# Designing a minibinder for a phage tail terminator

The target is the tail terminator protein of a Microbacterium phage, or possibly one domain of it.

Target sequence: MNDDQLTDRLCELLGLVPTFVWETDPDAVIPPGSVEIFYGAIPPEADRAIGVRVYGISSDNENTVRGRRAQLRTRGRRGSKNDADQIASTARTFLTGIVRRNGISSITDPSFSLLGDDGNGRQERTDNFTVILDNLEAFS

Starting binder: MEDYEEVLKKMREDVSEETLERLFESVENGDVEKFIKTLLNADFKNEDAFQDYFYAFQKLFFEALEKRREEEER

Co-folded model of the target and the binder:
């Protein structure tokens, strides 16, 4: 599984979370109150959002075949001090609860960095994870 | 496409009543994190329906969110 395929897979998984929306159709209407999931960068116009990026091979396990590093960049709604934290906590709970689903054996080693206000009253943070792939997915 | 009401009907046969009560309580309270923990730890008779159950509750959570927004506008 290539890094871009894993990124797509993580976006699809996050779209299962209630109120999280992974929608690739540019004509689709996004329900009010959604957290939008994006491959990569969060667009400027999206408030409640998560951008997903796979950025490296895991060094924690020294298992370069199966291990990947993934980052979620989370943005909260305007004027809220804790919305980004709540979104990220929900995403972490979901991802770290995955066991042998969709080619992923486990997601572990959560860490985060607070990025603060983006200049528009939206708090941002990054959460980083180790993704352990099933053996067949790692070698393909 | 399977109707989400039909998915919930199947779910009543697949997980315990206690689990269902906790899931619907999470919707009522808007507690997505509790929902996730409850569903991921549930004992399913049909493991293939995992994603269908998440999708069915998406609609319930959006309906609950819309209802609260309408009540706040009164």
């Amino acid at each position: 599984m290539n890094d871009d395929q894993l990124t797509d897979r993580l976006c699809e998984l996050l779209g299962l979370v209630p109120t999280f929306v992974w929608e690739t159709d540019p004509d689709a209407v996004i329900p009010p109150g959604s957290v939008e999931i994006f491959y990569g960068a969060i667009p400027p116009e999206a408030d409640r959002a998560i951008g997903v990026r796979v950025y490296g091979i895991s060094s924690d396990n020294e298992n370069t075949v199966r291990g990947r590093r993934a980052q979620l960049r989370t943005r909260g709604r305007r004027g809220s001090k804790n919305d980004a934290d709540q979104i990220a906590s929900t995403a972490r709970t979901f991802l770290t609860g995955i066991v042998r689903r969709n080619g992923i054996s486990s997601i572990t080693d959560p860490s985060f960095s607070l990025l603060g206000d983006d200049g528009n009253g939206r708090q941002e943070r990054t959460d980083n994870f180790t993704v352990i792939l099933d053996n067949l997915e790692a070698f393909s | 496409m399977e109707d989400y009401e039909e998915v919930l009907k199947k779910m009543r046969e697949d997980v315990s009543e206690e689990t269902l009560e906790r899931l619907f309580e999470s919707v009522e309270n808007g507690d997505v994190e509790k929902f996730i923990k409850t569903l991921l730890n549930a004992d399913f008779k049909n493991e293939d329906a995992f994603q269908d159950y998440f999708y069915a509750f998406q609609k319930l959570f959006f309906e609950a969110l819309e209802k609260r927004r309408e009540e706040e506008e009164r």

The site combines helical target residues, including G15, L16, T90, T93, F94 and R101, with loop residues V17 to V21 and P31 to S34. The 74-residue binder meets it with helices 3 and 4. All structures and binding effects here are computed, not measured.

Each candidate is compared with the parent, the best design so far. Replacements are always in the binder.

## Candidate 1

Grafting F54→E/Q58→H/F61→V/L65→Y onto the starting design greatly loosens its predicted grip. No reliable binding arrangement emerges. In the parent's helix 4, F54 rests against target L16 and F94, F61 touches P18, and Q58 hydrogen-bonds to the backbone of G15, V17, T19 and F20. Placing a charge against hydrophobic L16 and F94 is one plausible cost.

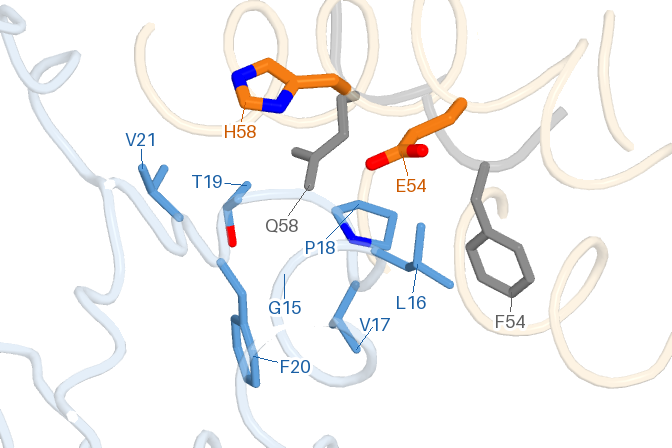
Q58→H and F54→E laid onto the parent's pose near target G15 to V21, with old side chains gray, new ones orange and target residues blue. Throughout, dashed lines are the polar contacts of just the one model drawn; a bond that most other predictions lack is treated as absent in the text.

## Candidate 2

Consider F54→T/Q58→M. It badly hurts predicted binding, leaving the placement uncertain. Threonine offers much less hydrophobic surface than phenylalanine, and methionine cannot reproduce glutamine's hydrogen bonds to the target backbone. Either could be responsible.

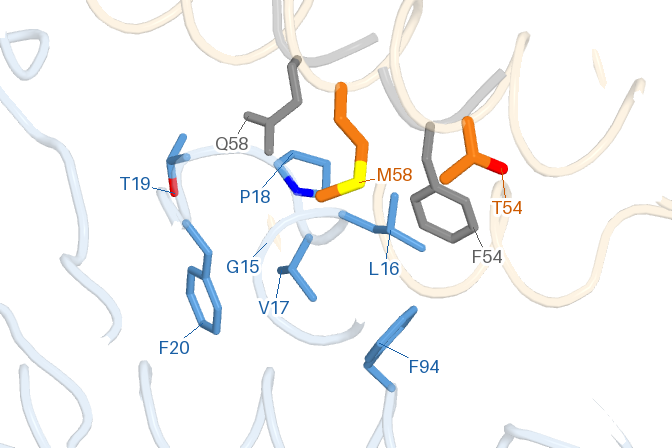
Q58→M and F54→T overlaid on the parent's pose beside target G15 to F20 and F94.

## Candidate 3

I36→Y/Y55→W makes predicted binding far weaker, with no dependable model of the complex. The parent's I36, on helix 3, nestles against target V17, T93 and F94, while Y55 touches L16. Both replacements add bulk, which may not fit.

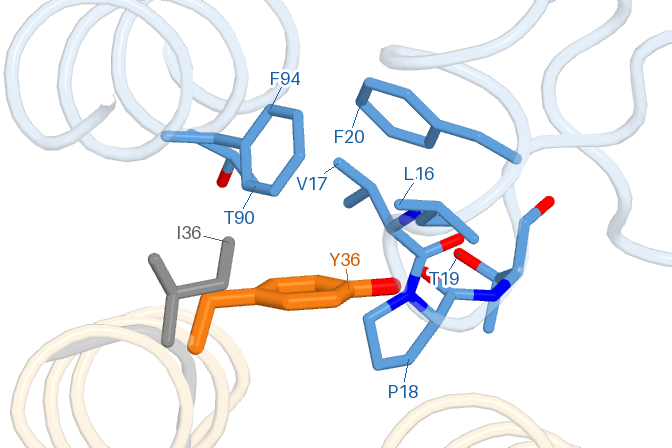
I36→Y superimposed on the parent's pose near target V17, T90 and F94.

## Candidate 4

With F35→H/I36→A, binding would probably be severely compromised. The binder finds no convincing position. Histidine puts a polar ring where F35 meets target P18, and alanine removes most of the side chain facing F94, so both likely erode hydrophobic packing.

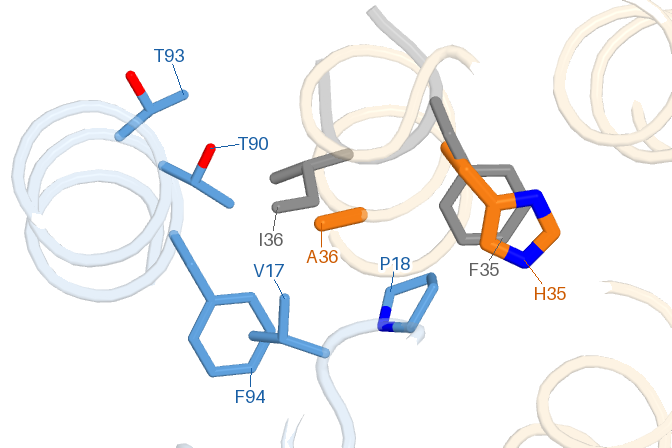
I36→A and F35→H beside target V17, P18, T93 and F94.

## Candidate 5

Grafting E33→T/K37→L/Q58→I/F62→H onto the parent sharply loosens its modelled grip, and its placement is unresolved. The parent's E33 hydrogen-bonds to target S89 and T93, K37 leans on T93, and F62 covers T19, V21, P31 and S34. Isoleucine at 58 cannot hydrogen-bond through its side chain, but is only one suspect.

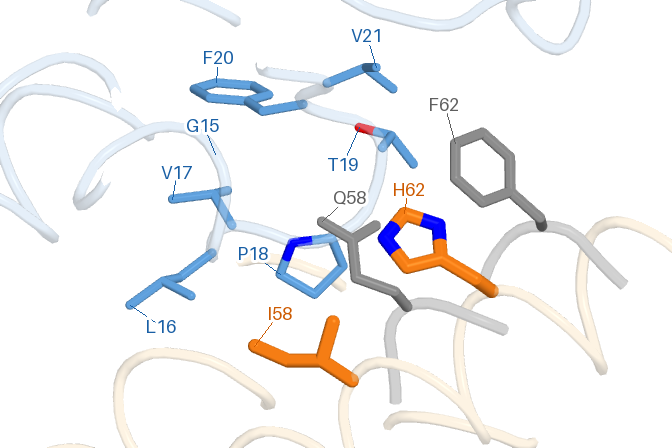
Q58→I and F62→H near target G15 to V21.

## Candidate 6

Take V32→Y/I36→H/F62→M. It greatly harms predicted binding and yields no trustworthy arrangement. Tyrosine may crowd target P18, which V32 touches, while histidine brings polarity toward F94 and methionine removes the ring lying on the target's loops.

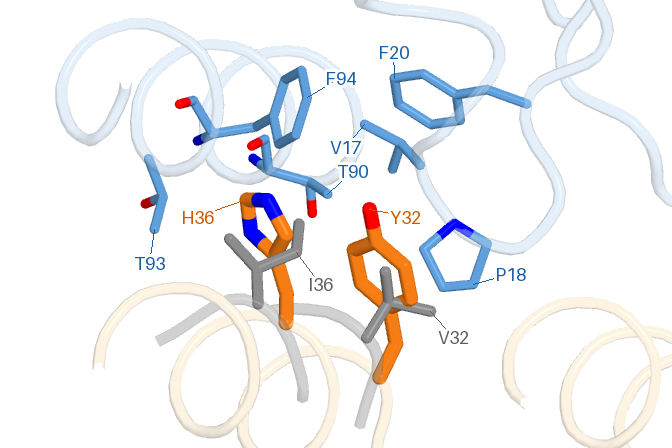
I36→H and V32→Y laid onto the parent's pose near target P18, T90 and F94.

## Candidate 7

I36→V/Q58→R/F62→Y makes predicted binding stronger, and this candidate becomes the parent. V36 gives up target V17 but retains T93 and F94. R58 preserves hydrogen bonds to the backbone of G15, V17 and F20, though not T19. Y62 loses V21 but still covers T19 and P31, and adds a hydrogen bond to S34. The trio appears to preserve each position's role, although individual contributions cannot be separated.

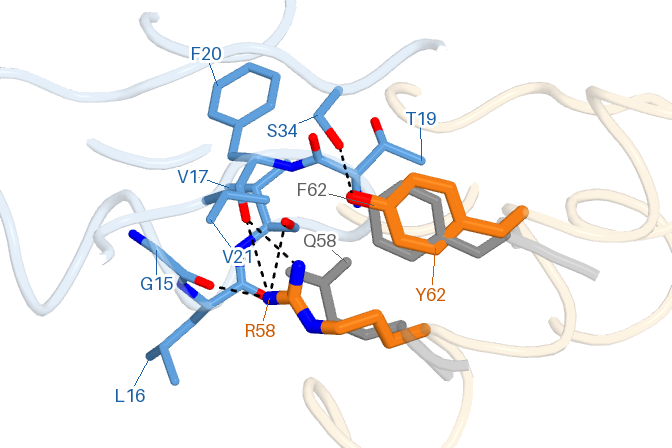
Q58→R and F62→Y with target G15, V17, T19, F20 and S34.

## Candidate 8

With F50→L/A56→L, binding would probably improve, so both helix 4 replacements carry forward. L50 lies against target R101 as phenylalanine did, and position 56 makes no lasting contact either way. Binder V32 now reaches T90, but the contacts explain little of the gain.

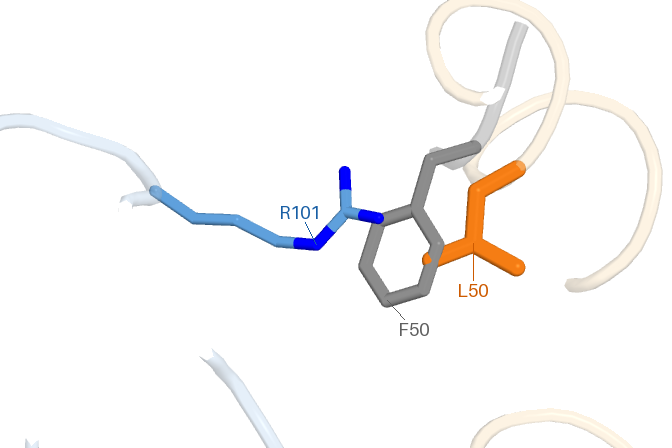
F50→L beside target R101.

## Candidate 9

Grafting F35→Y/R58→H/L65→F onto the parent greatly loosens its predicted grip. Y35 still meets target P18, and F65 settles against T19. H58 bonds to the backbone of G15 and F20 but misses V17, perhaps because histidine is shorter and less adaptable than arginine. Helix 3 also loses packing against T90 and T93.

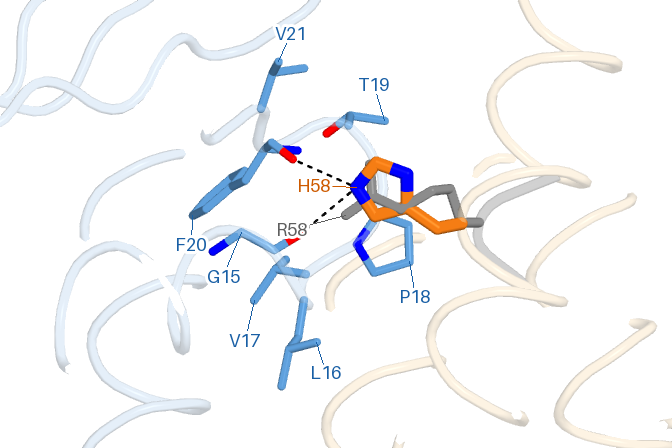
R58→H facing target G15 to V21.

## Candidate 10

Now consider S26→A/D31→N/Y62→N/L65→I. It seriously hurts computed binding. Positions 26 and 31 lie outside the interface, and 65 only grazes it. N62 merely brushes target T19, abandoning P31 and the hydrogen bond to S34. Losing the ring is the likeliest cause, and a new bond from binder R69 to the P32 backbone does not compensate.

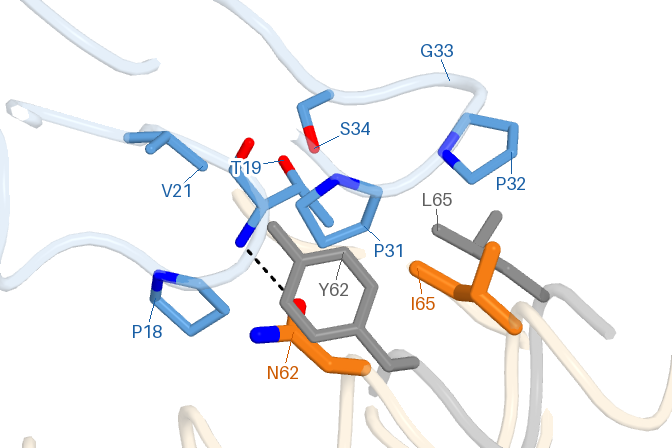
Y62→N and L65→I near target T19, P31 and S34.

## Candidate 11

E33→L/F54→L/L65→I/R69→E makes modelled binding stronger, giving a new parent. L33 surrenders hydrogen bonds to target S89 and T93 but lies against S89 and T90, possibly sparing the cost of burying a charge. L54 keeps L16 and F94 while releasing P18, which binder R58 now touches. Binder F61 gains T19, whereas V32 and K37 lose packing. I65 and E69 remain peripheral.

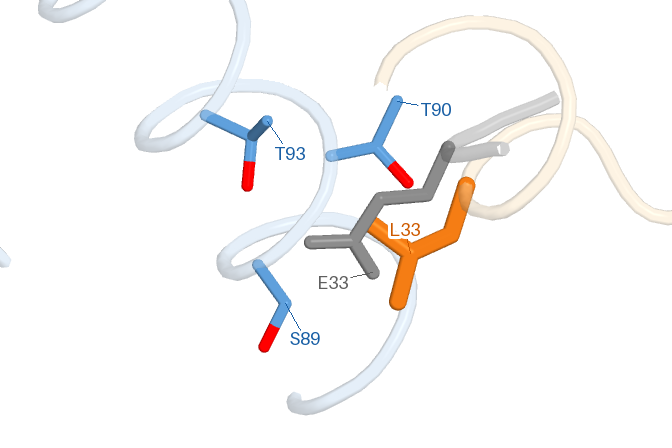
E33→L beside target S89, T90 and T93.

## Candidate 12

With E2→L/Q51→P/Y55→E/R74→Q, binding would probably improve, and all four replacements are kept. None of the new residues steadily touches the target, and P51 forfeits glutamine's contact with L16. Binder E47, however, regains the salt bridge to target R101 seen in the starting design. The benefit may be indirect, perhaps through proline altering the early part of helix 4.

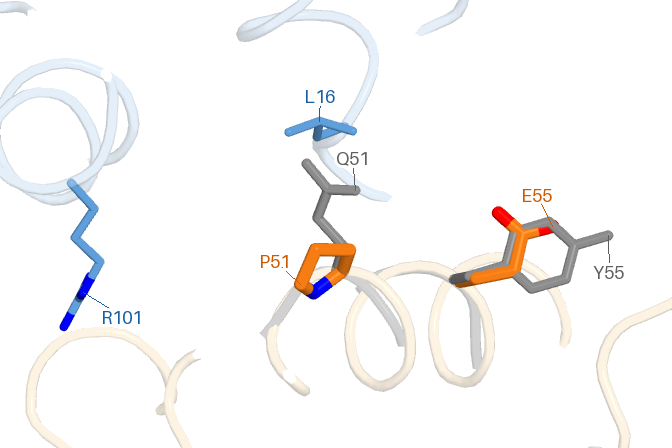
Q51→P and Y55→E with target L16 and R101.

## Candidate 13

Grafting K37→R/L54→Y/F57→Y/Y62→R onto the parent sharply loosens its predicted grip. R37 and Y57 only skim the target, while Y54 touches L16 and F94. R62 keeps P31 and S34 and bonds to the P32 backbone, but leaves T19. Meanwhile binder R58 loses its bonds to V17 and F20, and E47 its salt bridge. These disruptions may outweigh the new contacts.

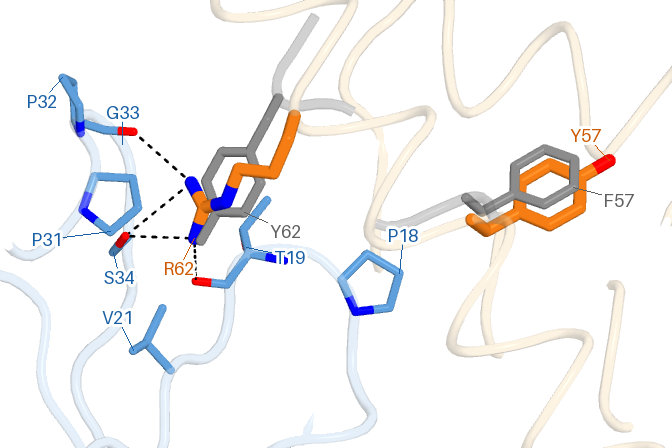
Y62→R and F57→Y near target P18, T19, P32 and S34.

## Candidate 14

Take G30→L/T38→I. It barely changes predicted binding, so the parent stays. Neither the loop position 30 nor the helix 3 position 38 engages the target. Binder E47 trades its salt bridge for a backbone hydrogen bond with target R101, at no evident cost.

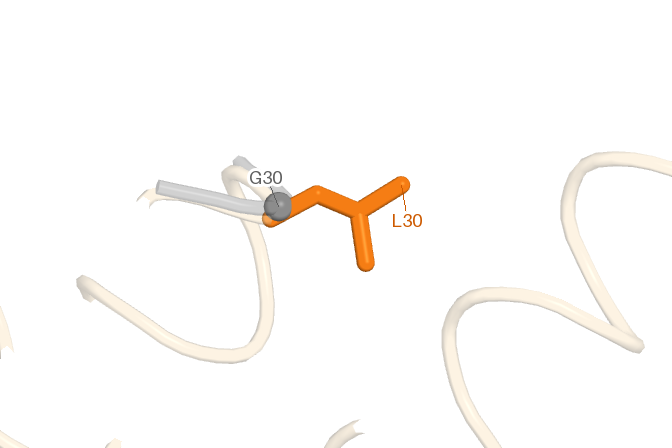
G30→L, with no target residue near enough to draw.

## Candidate 15

V32→A/L40→Y/R58→M/Y62→I makes predicted binding far weaker, and no reliable complex forms in the model. Tyrosine enlarges the helix 3 residue facing target F94 and G97, while alanine trims a marginal contact. M58 and I62 cannot supply their predecessors' side-chain hydrogen bonds, a plausible source of the loss.

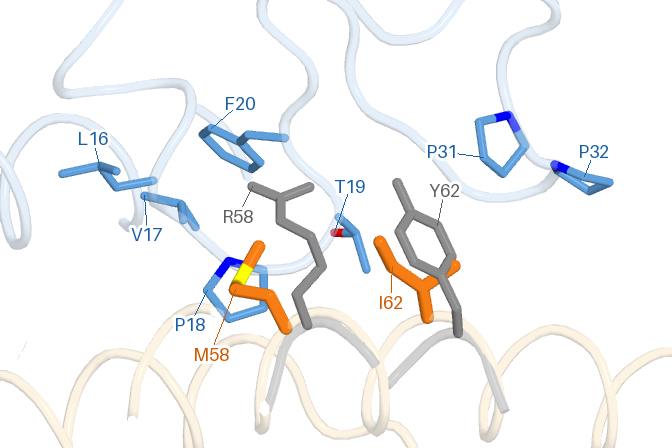
R58→M and Y62→I overlaid on the parent's pose near target V17, T19, F20 and P31.

## Candidate 16

With L33→M/L40→W/Y62→K, binding would probably be compromised. M33 adds contact with target T93. W40 spreads beyond F94 and G97 to T93, I98 and R101, and hydrogen-bonds to the backbone of T93 and F94. K62, however, loses all steady contact. That loss may mask a benefit from tryptophan, which is never tested alone.

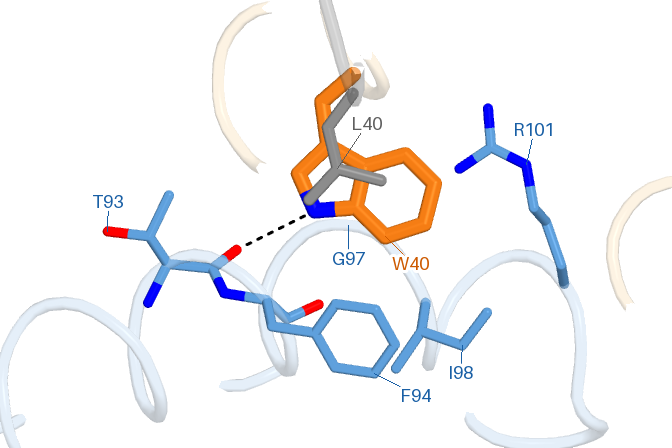
L40→W among target T93, F94, G97, I98 and R101.

## Candidate 17

Grafting L33→E/R58→K onto the parent loosens its modelled grip. E33 restores hydrogen bonds to target S89 and T93. K58 holds the backbone of G15 and F20 but misses V17, possibly because its compact amine spans less than arginine's broad guanidinium group. Binder F61 also leaves T19, and the E47 salt bridge gives way to a backbone hydrogen bond.

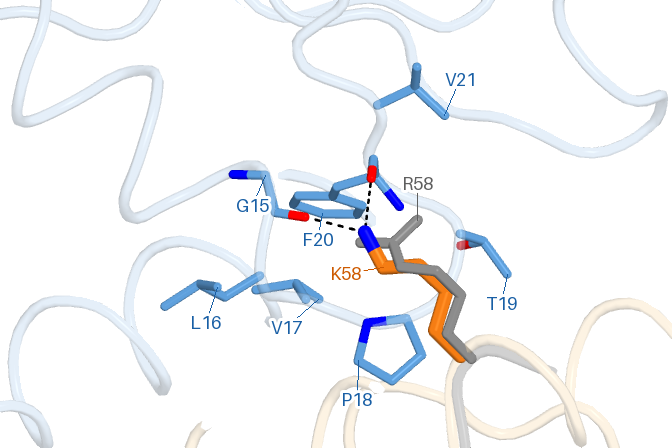
R58→K facing target G15 to V21.

## Candidate 18

Consider L33→S/F35→W/L54→I/R58→I. It badly hurts predicted binding, so the parent is retained. S33 hardly reaches target T90, W35 stays on P18, and I54 touches L16 instead of F94. I58 keeps P18 but forms no hydrogen bonds to the target backbone, probably a major part of the loss.

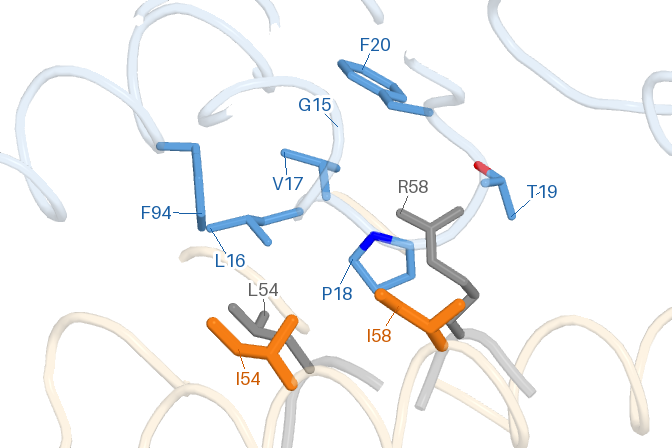
R58→I and L54→I beside target G15 to F20 and F94.

## The resulting design

Candidate 12 is the best design, accumulating the replacements of candidates 7, 8, 11 and 12. Its interface is confidently modelled, and its predicted binding is far better than the starting design's.

Final sequence: MLDYEEVLKKMREDVSEETLERLFESVENGDVLKFVKTLLNADFKNEDALPDYLELFRKLFYEAIEKREEEEEQ

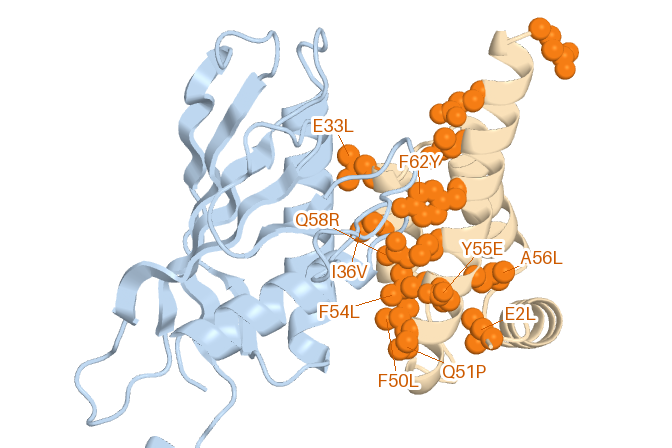
The final complex, with the target pale blue, the binder pale orange and side chains that differ from the start as orange spheres.

## What this target wants

These preferences are inferred from combined replacements. On the target's loops, the predictions favor a long hydrogen-bond donor at binder position 58, best represented by arginine, reaching the backbone of G15, V17 and F20. They also favor tyrosine at 62, covering T19 and P31 while bonding to S34, and phenylalanines at 35 and 61 against P18.

Around target F94, they favor moderately sized hydrophobic side chains: binder V36, L40 and L54. Leucine at binder 33 suits target S89 and T90, and binder E47 complements target R101, although that salt bridge appears dispensable.

The predictions discourage histidine, lysine or nonpolar residues at 58, abandoning phenylalanine or tyrosine at 62, rings or alanine at 36, and polar residues at 54. Extra contacts in one place do not reliably repay the loss of these anchors.